Researcher: The target is the endonuclease YhcR N-terminal domain-containing protein from Prevotella disiens.

Target sequence: MLTSCTKIIYEDFDPNNEQHENTEQTNNGEDKNQDEKNENVVVSVAEFIQNDYSQKSVWVKGYIVGCCYQNIKNAVWTPPFPYDTSILLADEPGETDSKKVIAIQLKTKEDKETLGLHSNPQLYNEEIKFFGKKQKYLGIWGIKE

Starting minibinder: QSSPREIIIFRKQFRRVWKQISKNGELKREARKLRIAALRGEPNPLRDFRRFAKRNGLEKYVADVQ

Modeller: All structures and effects on binding here are computed predictions, not measurements.

Researcher: The first round is Lys33Arg in the binder. My claim is that it binds better than the starting design. Do the predictions agree?

Modeller: They disagree; it's about equal. The binder shifts, but neither side chain at this second-helix position keeps steady contact with the target. The starting design stays.

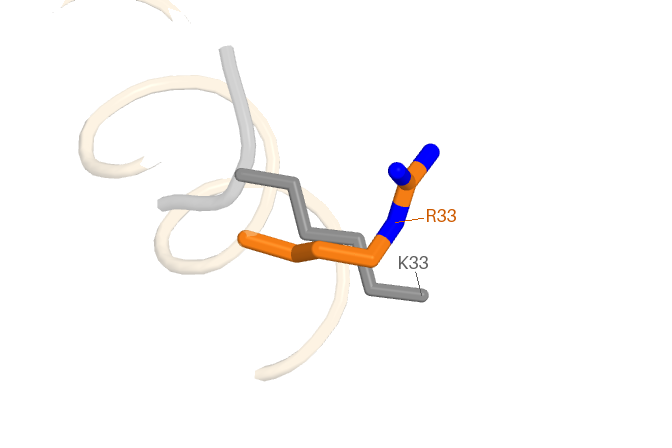
Lys33Arg, with the old side chain gray and the new one orange; target residues, blue in these close-ups, are too distant to appear. Dashes in these pictures mark polar contacts in a single prediction; some don't hold up in repeat predictions, and the text doesn't count them.

Researcher: Is Arg32Lys, next door, an improvement?

Modeller: Yes, a predicted improvement. Lysine keeps arginine's hydrogen bond to the target's Asn120 and also rests against Thr114, so the slimmer side chain may fit better. Elsewhere, binder Pro4 meets target Glu39 and binder Arg15 forms a salt bridge with Glu110, while binder Arg11 loses its bridge to Glu145. This becomes the best design so far.

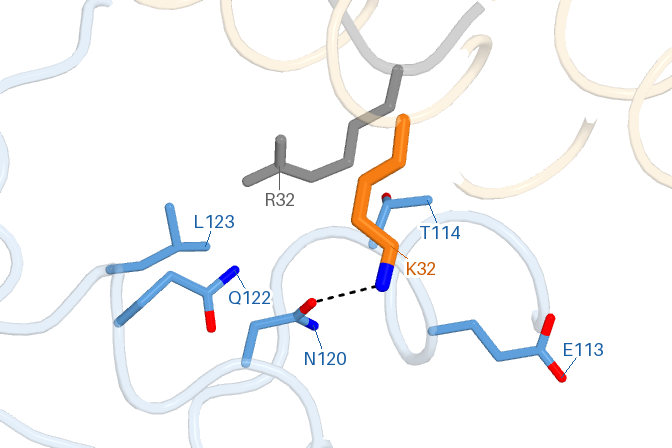
Arg32Lys with target Glu113, Thr114, Asn120 and Leu123.

Researcher: What does Trp18Asp do to binding?

Modeller: It greatly weakens predicted binding. From the first helix, tryptophan lies across the target's Glu110, Glu113 and Thr114 and hydrogen-bonds to Glu113. With aspartate, the binder cannot be placed reliably. Losing the broad ring and bringing a negative charge toward glutamates probably both hurt.

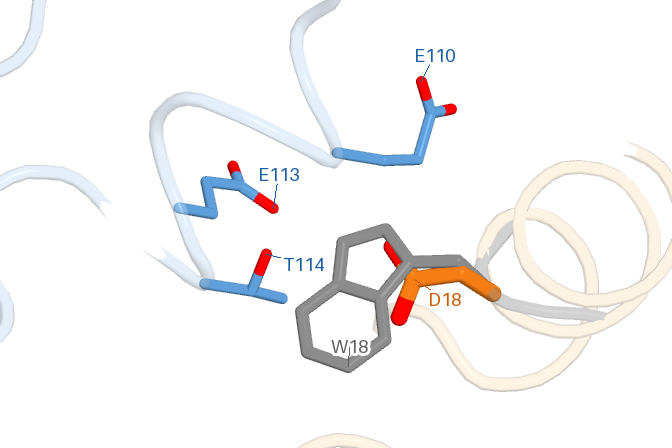
Trp18Asp, overlaid on the earlier pose, with target Glu110, Glu113 and Thr114.

Researcher: I claim Pro4Phe beats the best design so far. Agree or disagree?

Modeller: Disagree; it's predicted to bind worse. Proline, early in the first helix, touches the target's Glu39 and Phe131. Phenylalanine keeps both, reaches Ser57 and adds a backbone hydrogen bond to Glu39, though binder Arg35 loses its hydrogen bond to Thr114. The contacts don't clearly explain the decline; perhaps proline's rigidity suits the start of a helix.

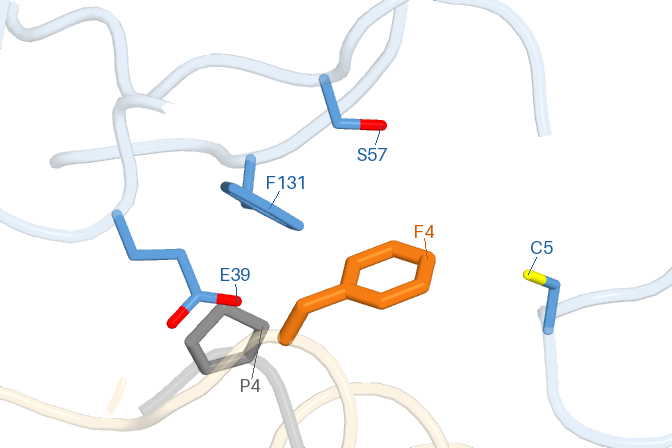
Pro4Phe with target Glu39, Ser57 and Phe131.

Researcher: Does Ser2Met improve on the best design so far?

Modeller: Yes, the predictions favor it. In the binder's opening loop, serine grazes the target's Asn40 and Trp59, and methionine only brushes Trp59. The benefit may be indirect: the binder shifts, bringing its Ile7 against target Phe131 and its Lys32 against Asn120. Met2 carries forward alongside Lys32.

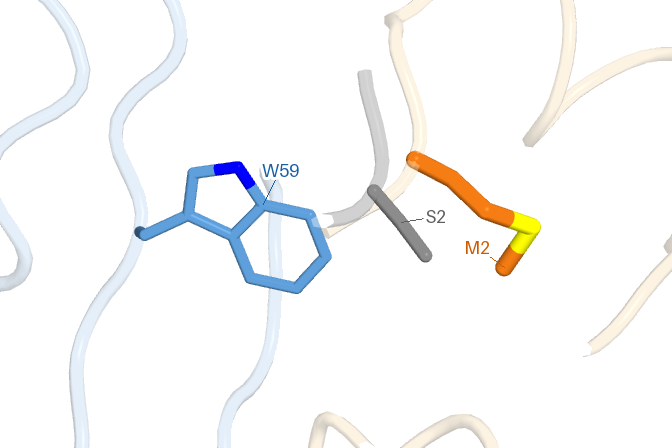
Ser2Met with target Trp59.

Researcher: What do Ile36Val and Leu39Phe do together?

Modeller: Nothing notable; predicted binding holds steady. Both sit in the second helix. Valine touches the target's Leu123 as isoleucine does. Phenylalanine keeps leucine's contacts with Leu115 and Ile128 and its backbone hydrogen bond with Lys129, and adds Phe130. Meanwhile, binder Trp18 slips off Glu113. This greasy patch seems to accept other hydrophobic shapes, but the pair isn't kept.

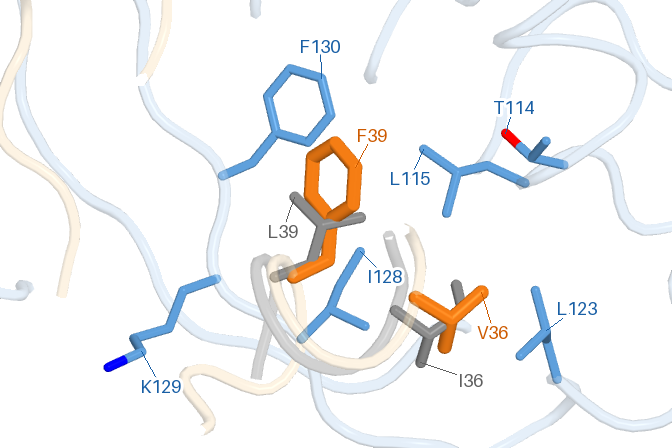
Ile36Val and Leu39Phe with target Leu115, Leu123, Ile128, Lys129 and Phe130.

Researcher: Suppose I claim Lys33Arg helps now that Met2 and Lys32 are present.

Modeller: I disagree; the prediction is about equal again. The pose moves, but neither residue engages the target steadily, so Lys33 stays.

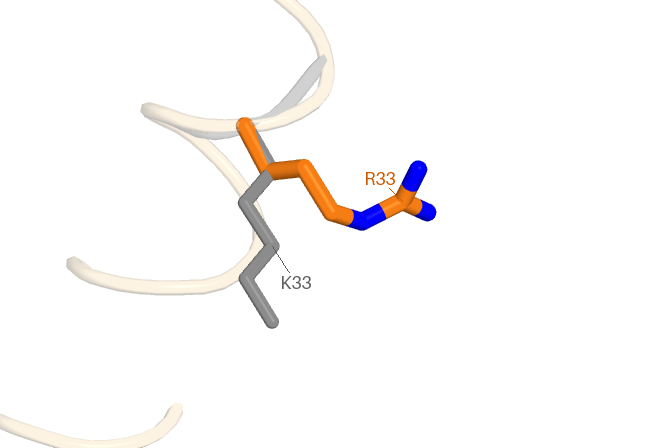
Lys33Arg, with no target residue near enough to draw.

Researcher: Is Arg35Ala an improvement?

Modeller: No, it's a predicted step backward. Arginine reaches from the second helix to form a salt bridge with the target's Asp111, whereas short, uncharged alanine makes no lasting contact. Binder Lys32 gains a hydrogen bond to the backbone of target Glu113, which apparently doesn't compensate.

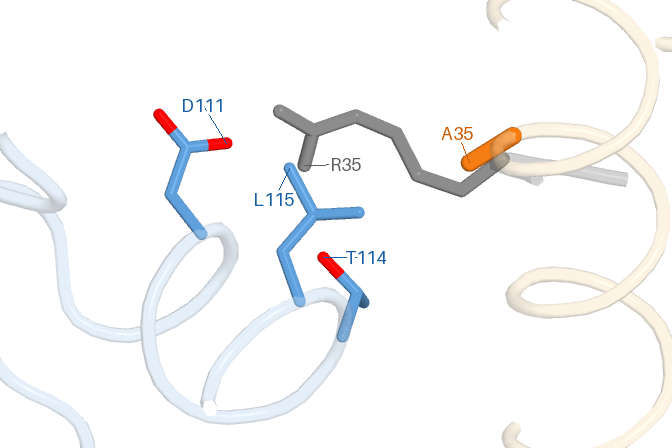
Arg35Ala with target Asp111, Thr114 and Leu115.

Researcher: What does Arg40Glu do to binding?

Modeller: Little, in the prediction. This second-helix arginine pairs with the target's Glu126, and glutamate puts like charges close together instead. The binder shifts and fares about the same, suggesting that this salt bridge matters less than the one at Asp111. Arg40 stays.

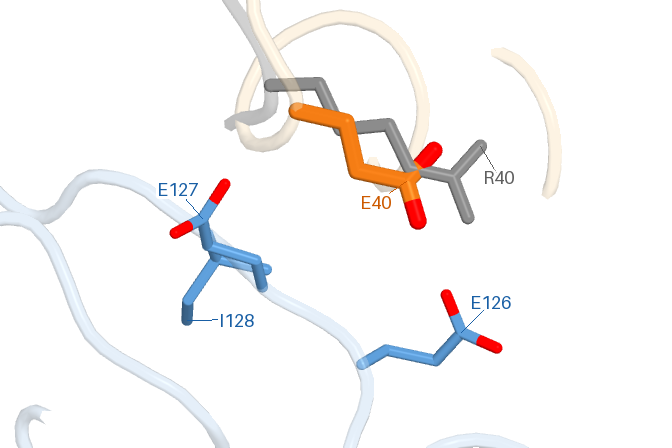
Arg40Glu with target Glu126, Glu127 and Ile128.

Researcher: My next claim is that Trp18Asn makes a better binder. Agree?

Modeller: Disagree; it's predicted to bind far worse. Of tryptophan's target partners, asparagine keeps only Glu110, and the binder adopts a different pose. Asparagine is neutral, so charge repulsion is unlikely to be the whole story with aspartate. The ring itself seems to matter.

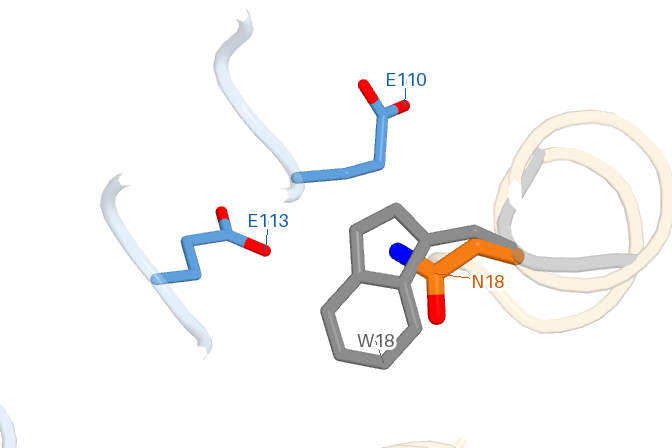
Trp18Asn, with the old binder overlaid on the new pose, beside target Glu110 and Glu113.

Researcher: Is Leu39Glu an improvement on the best design so far?

Modeller: No, it's a large predicted setback. Glutamate keeps the backbone hydrogen bond with the target's Lys129 and still touches Leu115, but loses Ile128. A charge on this hydrophobic patch probably gives up favorable contact with water for little return. The backbone bond alone doesn't seem sufficient.

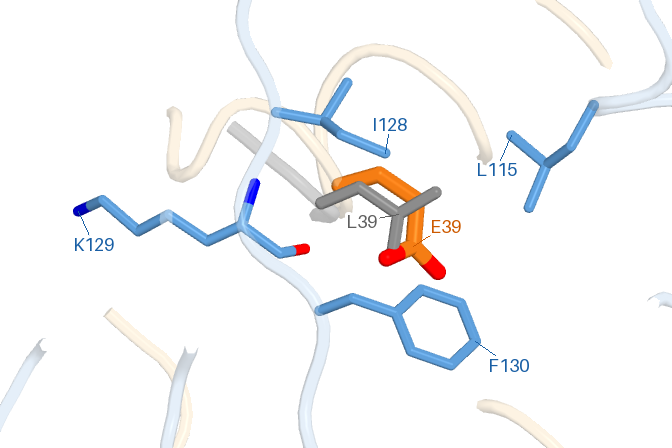
Leu39Glu with target Leu115, Ile128, Lys129 and Phe130.

Researcher: What happens with Met2Arg and Leu39Gly together?

Modeller: Predicted binding weakens sharply, and no dependable pose emerges. Methionine has only a light touch on the target's Trp59 to lose. Glycine removes the side chain covering Leu115 and Ile128 and tends to loosen helices. That makes it the likelier cause, but this round can't separate the replacements.

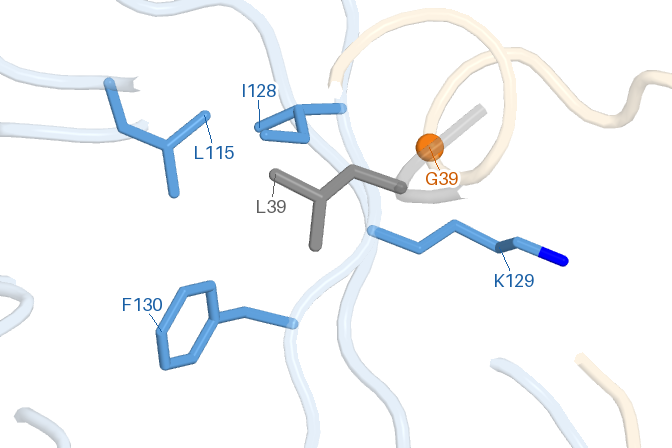
Leu39Gly with target Leu115, Ile128, Lys129 and Phe130.

Researcher: I claim Met2Ser with Arg11Val binds better. Agree or disagree?

Modeller: Disagree; the prediction is far worse. In the best design so far, Arg11 on the first helix bridges to the target's Asp111 and, once more, Glu145. Valine holds neither, and binder Arg15 switches from Glu110 to Asp111. Serine still skims Trp59, but binder Ile7 leaves Phe131 and binder Trp18 slips off Glu113. Losing Arg11's charge plausibly hurts, though the pair also undoes a helpful replacement, so both may contribute.

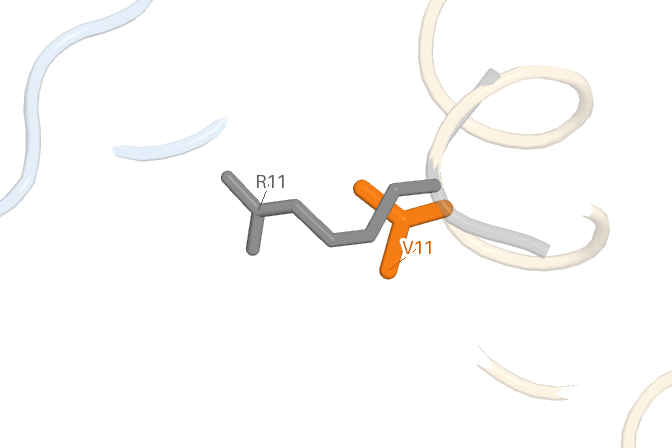
Arg11Val, with no target residue near enough to draw.

Researcher: Are Ile7His and Ile8Leu together an improvement?

Modeller: Yes, a predicted improvement. Both lie in the first helix. Like isoleucine, His7 sits against the target's Trp59 and Phe131, and its flat ring may suit those aromatics. Position 8 has no steady partner before or after. As the binder shifts, its Met2 settles against Trp59 with a backbone hydrogen bond and its Lys28 forms a salt bridge with Glu113, while its Lys32 loses some contact with Asn120. Neither replacement can be credited alone, and both carry forward.

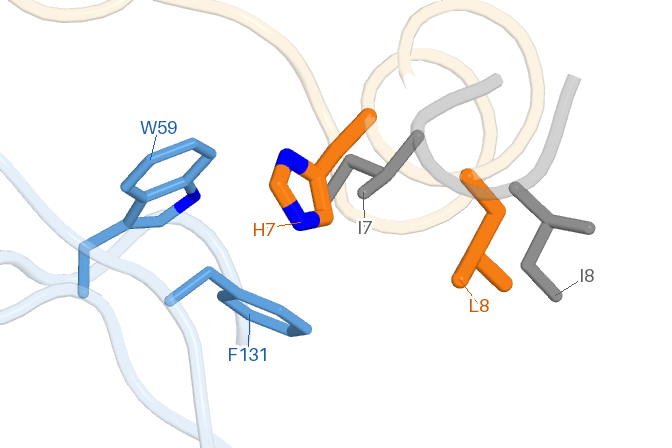
Ile7His and Ile8Leu with target Trp59 and Phe131.

Researcher: What does Trp18Phe do to binding?

Modeller: It weakens predicted binding, though less than aspartate or asparagine does. Phenylalanine still covers the target's Glu110, Glu113 and Thr114, but lacks the ring NH that can hydrogen-bond to Glu113. Binder Phe14 also loses Glu110, while binder Lys19 and Lys32 pick up contacts. An aromatic ring seems to do only part of tryptophan's job.

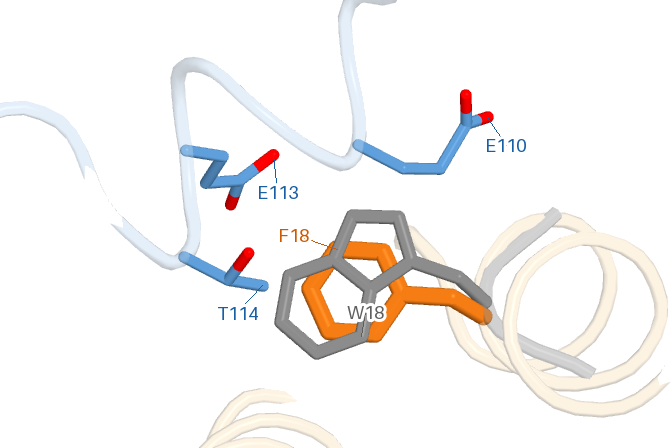
Trp18Phe with target Glu110, Glu113 and Thr114.

Researcher: Then take the claim that Trp18Arg beats the best design so far.

Modeller: I disagree; it's predicted to bind far worse. Arginine touches the target's Glu110 and forms a salt bridge with Glu113, but no longer covers Thr114. Binder Lys28 loses its own bridge to Glu113, and binder Arg35 trades its hydrogen bond to Thr114 for simple contact. Complementary charge apparently cannot replace the broad ring.

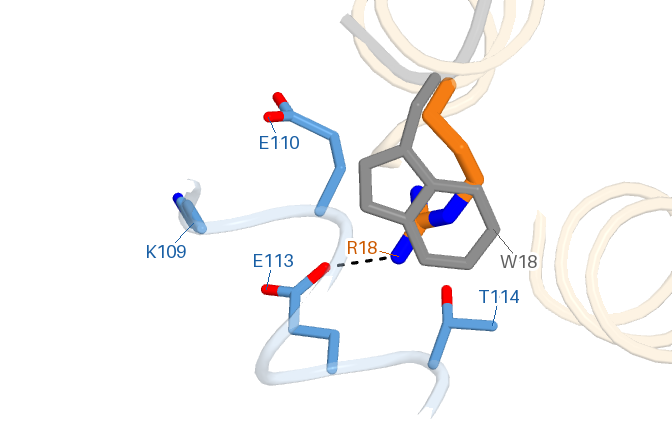
Trp18Arg with target Lys109, Glu110, Glu113 and Thr114.

Researcher: Which design is best overall?

Modeller: The one carrying Ser2Met, Ile7His, Ile8Leu and Arg32Lys. It is predicted to bind far better than the start, with a confidently modelled interface.

Its sequence is: QMSPREHLIFRKQFRRVWKQISKNGELKREAKKLRIAALRGEPNPLRDFRRFAKRNGLEKYVADVQ

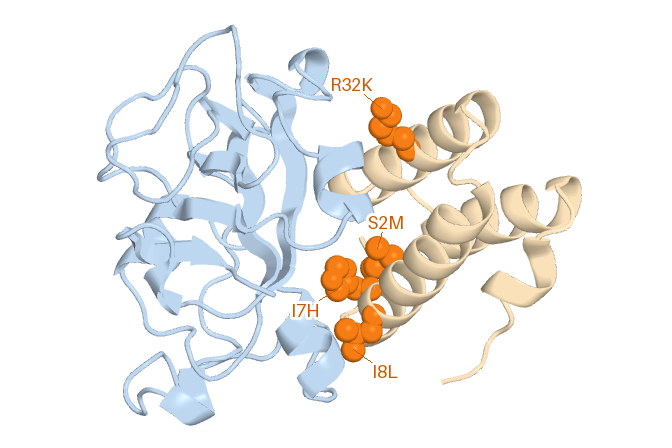
The final complex, with the target pale blue, the binder pale orange and side chains that differ from the start as orange spheres.

Researcher: What does this target want from a binder?

Modeller: The predictions favor tryptophan at binder position 18, covering the target's helical Glu110, Glu113 and Thr114 and hydrogen-bonding to Glu113. They also favor a sizeable hydrophobic residue at 39 against target Leu115 and Ile128: leucine, or phenylalanine as tried alongside Val36.

Around these, they favor positive binder side chains facing the acidic surface: Arg35 and probably Arg11 at target Asp111. Lysine is preferred to arginine at 32, beside target Thr114 and Asn120. Near target Trp59 and Phe131, they favor binder Met2, Pro4, and His7 together with Leu8. Binder positions 33 and 40 tolerate the replacements tried.

They argue against small polar or charged residues at 18, arginine included, and against glutamate or probably glycine at 39. Phenylalanine at 4 or 18 and stripping away the arginines facing Asp111 are also disfavored.